Client: The target is a DUF1905 domain-containing protein: MPDALYTFTAPLLRFAEKGEKTGWTYIVLPLAVTEALKPGRKTSFRVKGLLDAHPISQVALIPMGQQDDPDENWNGAFIMAINAGMRKAIGKEAGATLTVSLAVDDSPLVNSGDLMTCLADDPTALAFFESLTPGHQRYYSRWIDDAKTIETKTKRIAQAVQGFTMGLGYPEMIRYFKSRKG

The starting design is a 73-residue minibinder: MDEEEERILFEFLQANFSEEELVSLFKFLGKKMGLGANEIEEAVKRFKKLSFSEKIKVLIRMIKYLEKKAESQ

How does it sit?

Consultant: The structures and binding effects here are all computed, not measured, and may be mistaken. Binder helix 2 lays Leu25, Phe28 and Leu29 on a hydrophobic target patch that includes Phe15, Trp24, Tyr26 and Met64. Helix 1 reaches target Arg46, Ala60 and Tyr139, while helix 4 rests against target Ile62 and Pro63.

Client: Binder Phe28 touches target Phe15, Trp24, Tyr26, Met64 and Trp74. Would you expect F28V to loosen the hold?

Consultant: Yes, the predicted hold loosens, and no reliable pose emerges. Valine is probably too small to fill that aromatic patch.

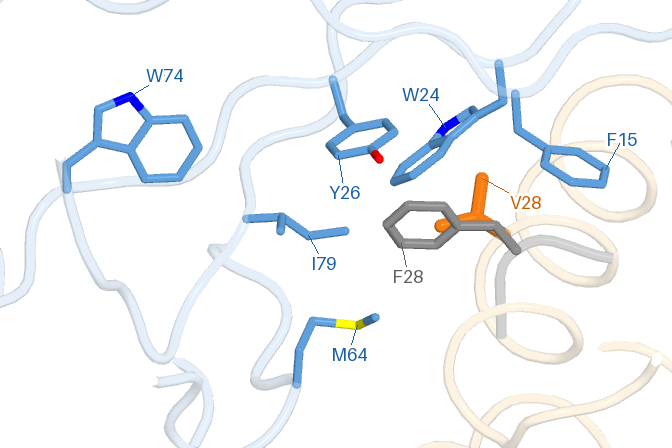
F28V beside target Phe15, Trp24, Tyr26 and Met64, with the old side chain gray, the new one orange and target residues blue. Each close-up shows one of several predicted models, with close polar atoms joined by dashes; the description keeps to bonds found in a majority of the models.

Client: Binder Ile8 lies against target Arg46. Does I8Y improve binding, or is it a liability?

Consultant: Neither; it's predicted to be neutral. Tyrosine keeps target Arg46 and adds Leu109, suggesting room for a ring but little reward. The baseline stays.

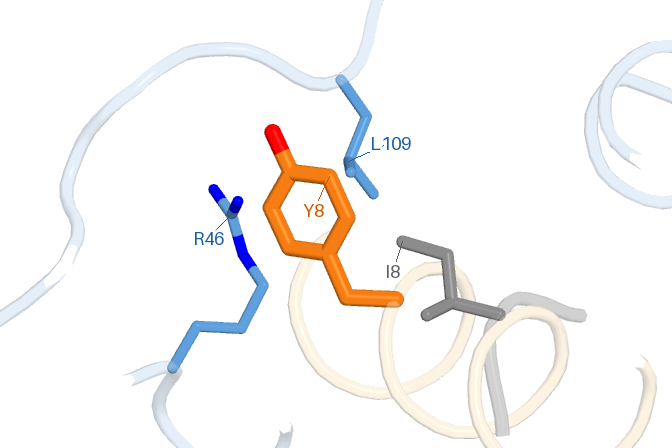
I8Y beside target Arg46 and Leu109.

Client: Binder Phe52 has no consistent target partner. Does the F52D variant hold on as well as before?

Consultant: Yes, about as well in the predictions. Aspartate only grazes target Arg175, apparently too little to matter, and the swap isn't kept.

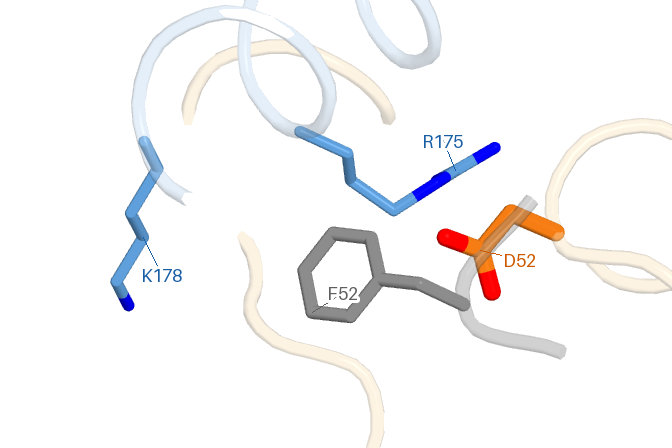
F52D with target Arg175 and Lys178.

Client: Binder Asn16 grazes target Asn83, binder Phe17 touches target Trp24 and Ala81, and binder Lys31 has no regular partner. Would you expect N16T, F17I and K31Y together to loosen the hold?

Consultant: No, the modelled hold is about unchanged, so the baseline stands. Thr16 still grazes target Asn83, Ile17 loses the ring's contacts, and Tyr31 meets target Phe15 and hydrogen-bonds to Glu17. Gains may offset losses, but this trial can't separate them.

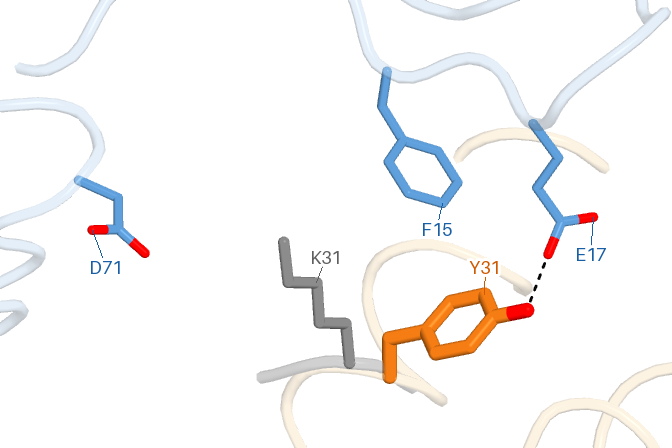
K31Y with target Phe15, Glu17 and Asp71.

Client: Back to binder Phe28 in the aromatic patch. Does F28I improve binding, or is it a liability?

Consultant: It's a predicted liability, again without a dependable pose. Both branched replacements fall short, so the patch seems to prefer a broad, flat ring.

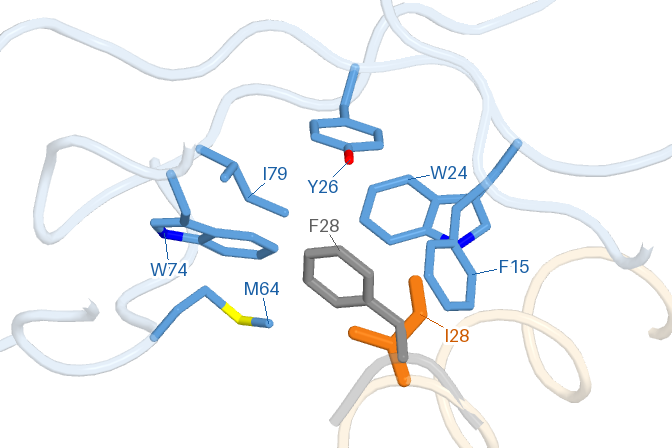
F28I among target Phe15, Trp24, Tyr26 and Met64.

Client: Binder Leu25 touches target Trp24. Does the L25F variant still hold on as well?

Consultant: Yes, and it's predicted to hold far better, becoming the baseline. Phe25 keeps target Trp24 and reaches Ile62, probably filling the hydrophobic surface more completely. Hydrogen bonds also appear from binder Asn16's backbone to target Asn83, and from binder Glu21 to target Ala84's backbone.

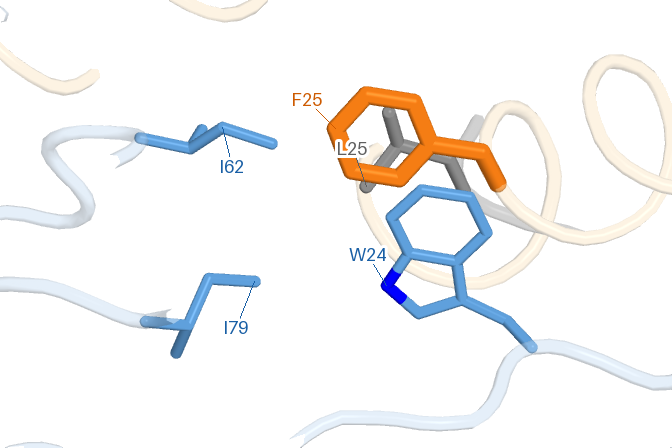
L25F with target Trp24, Ile62 and Ile79.

Client: Binder Gln14 makes no lasting target contact. Would you expect Q14L to loosen the hold?

Consultant: Yes, the computed hold loosens. Leu14 finds no partner either, but the binder shifts, losing Glu5's links to target Arg41 and Thr43. Local contacts don't explain the shift.

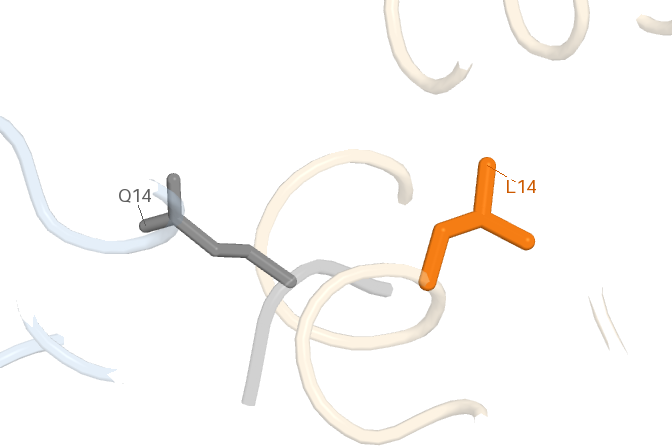
Q14L, with the old binder laid onto the new pose and no target residue close enough to draw.

Client: In this baseline, binder Glu11 forms a salt bridge with target Arg138, while binder Phe10 and Ser53 lack stable contacts. Do F10Y, E11D and S53F together improve binding, or are they a liability?

Consultant: They improve predicted binding, and all three join the baseline. Asp11 pairs with both target Arg138 and Arg142, Phe53 brushes target Tyr170, and Tyr10 stays unengaged. The shorter acid may suit that arginine pair, though no swap can take the credit alone.

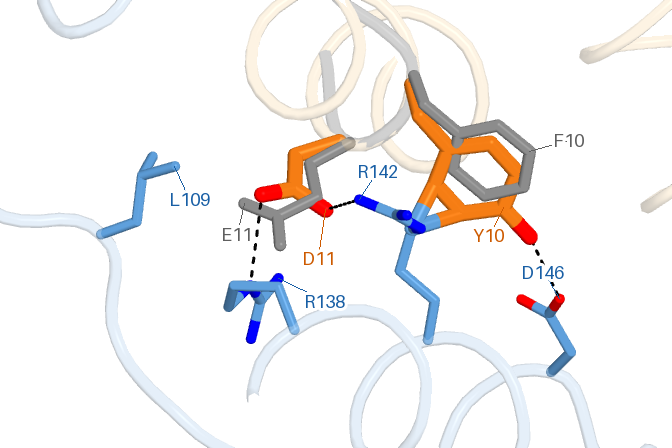
E11D and F10Y with target Leu109, Arg138, Arg142 and Asp146, the old binder laid onto the new pose.

Client: Binder Lys27 forms salt bridges with target Glu17 and Glu20. Does the K27R variant hold on as well?

Consultant: Yes, about equally in the predictions, so Lys27 stays. Arginine touches both glutamates but bridges only to Glu20. Either positive side chain seems to suit this acidic loop.

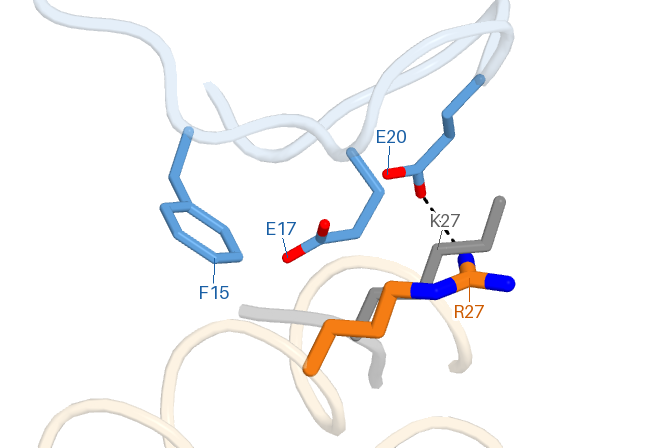
K27R with target Phe15, Glu17 and Glu20.

Client: Binder Leu9 rests against target Ser44. Would you expect L9S to loosen the hold?

Consultant: Yes, the predicted hold loosens greatly, and the binder's placement becomes uncertain. That modest contact hardly explains it; leucine may also brace the binder's own helices, which small, polar serine would do poorly.

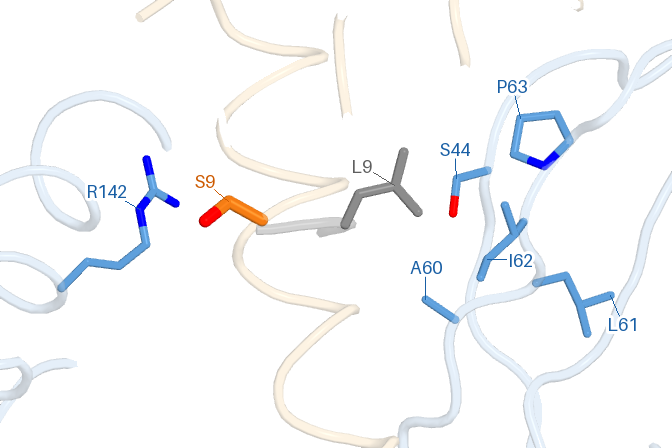
L9S laid onto the earlier design's pose, near target Ser44, Ala60, Ile62 and Pro63.

Client: Binder Arg7 now touches target Leu109 and Pro134. Does R7Q improve binding, or is it a liability?

Consultant: Neither; it's computed to be neutral and isn't adopted. Glutamine lies against target Leu109 and Arg138, so the positive charge appears dispensable.

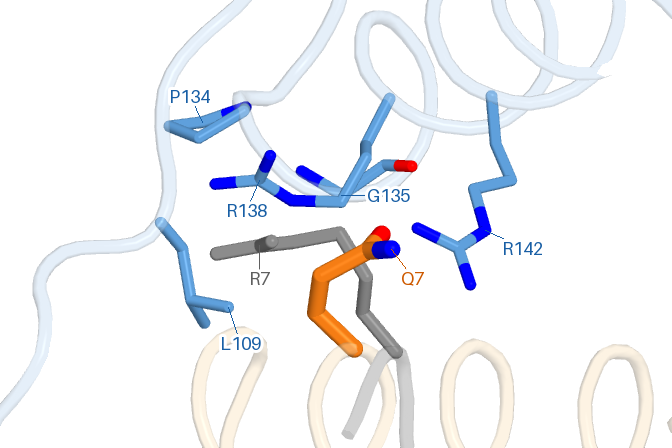
R7Q with target Leu109, Pro134 and Arg138.

Client: Binder Asn16 hydrogen-bonds through its backbone to target Asn83. Does the N16L variant hold on as well?

Consultant: No, it's predicted to hold far less well. Leucine meets target Ala81, but the hydrogen bond disappears and binder Phe17 loses its own contact with Ala81. Leucine may be nudging the end of helix 1 out of position.

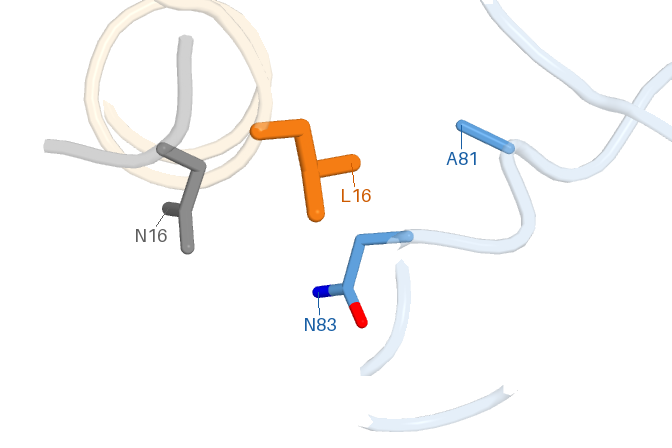
N16L with target Ala81 and Asn83, the old binder laid onto the new pose.

Client: Binder Asp11 pairs with target Arg138 and Arg142, which binder Gln14 just brushes, and binder Phe17 touches target Trp24, Ala81 and Asn83. Would you expect D11W, Q14W and F17Y together to loosen the hold?

Consultant: Yes, the modelled hold loosens sharply. Trp11 meets target His136 and Tyr139, Trp14 spreads over target Tyr139, Tyr170 and their neighbours, and Tyr17 adds a hydrogen bond to target Ala81's backbone. Losing the salt bridges may outweigh all that, though the trial doesn't isolate a cause.

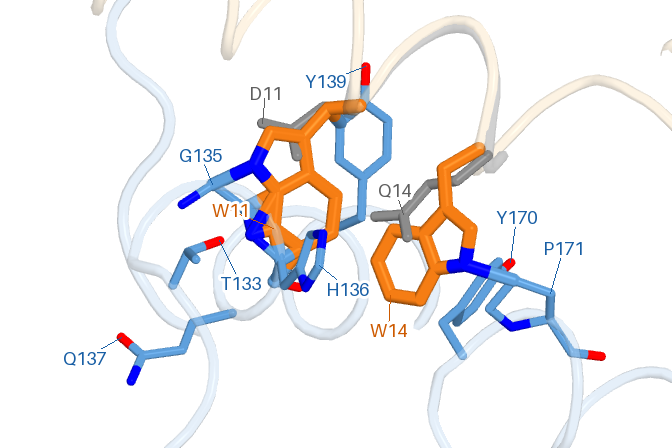
D11W and Q14W with target His136, Tyr139, Tyr170 and Pro171, the old binder laid onto the new pose.

Client: Binder Phe12 sits on target Val59 and Ala60. Does F12M improve binding, or is it a liability?

Consultant: It's a large predicted liability. Methionine finds no lasting partner, the binder moves, and the hydrogen bond to target Asn83 is lost. The rigid ring probably seats helix 1 better than a flexible chain can.

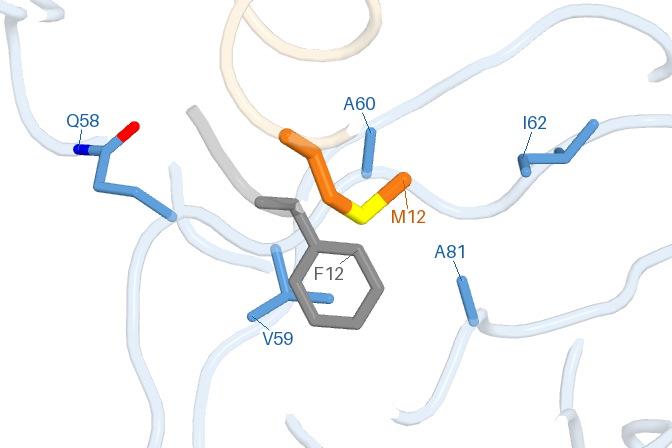
F12M with target Val59, Ala60, Ile62 and Ala81.

Client: Binder Glu21 touches target Thr22 and hydrogen-bonds to target Ala84's backbone. Does the E21M variant hold on as well?

Consultant: Yes, and even better in the predictions, so it becomes the baseline. Methionine gives up the hydrogen bond but lies against target Thr22 and Trp24, whose ring plausibly prefers a nonpolar neighbour. The binder also resettles, linking its Glu4 to target Arg46 and its Glu6 to target Thr133, which may contribute.

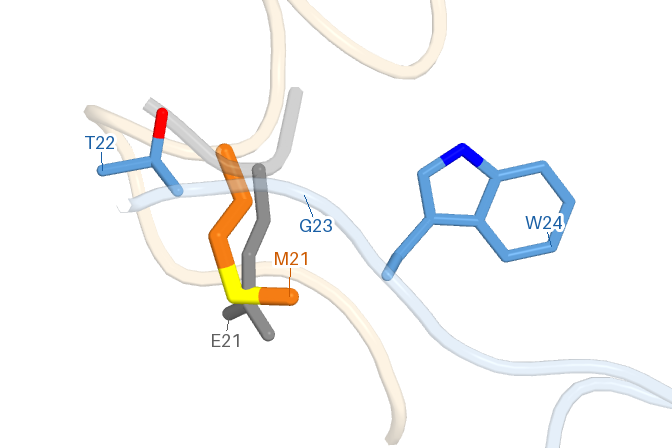
E21M with target Thr22, Gly23 and Trp24, the old binder laid onto the new pose.

Client: Which design comes out best overall?

Consultant: The one carrying F10Y, E11D, E21M, L25F and S53F, with a confidently modelled interface and far better predicted binding than the start: MDEEEERILYDFLQANFSEEMLVSFFKFLGKKMGLGANEIEEAVKRFKKLSFFEKIKVLIRMIKYLEKKAESQ

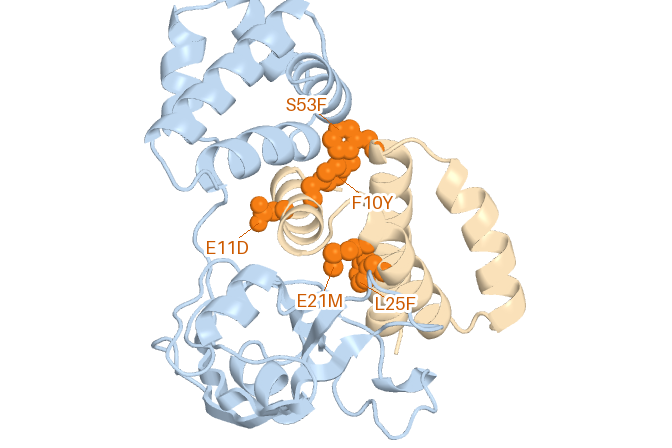
The final complex, with the target pale blue, the binder pale orange and side chains that differ from the start as orange spheres.

Client: So what does this target want from a binder?

Consultant: The predictions favor hydrophobic cover around target Trp24, supplied by phenylalanines at binder positions 25 and 28 and methionine at 21. On helix 1, they favor Phe12 against target Ala60 and Ile62, Asn16 beside target Asn83, and keeping Leu9 and Gln14. Binder Asp11 faces target Arg138 and Arg142, while binder Tyr10 and Phe53 end up against target His136 and Tyr139, though those three are supported only as a group.

Binder positions 7, 8, 27 and 52 tolerate the swaps tried. The predictions argue against trading the rings at 12 or 28 for aliphatic chains, putting serine at 9 or leucine at 14 or 16, and combining tryptophans at 11 and 14 with tyrosine at 17.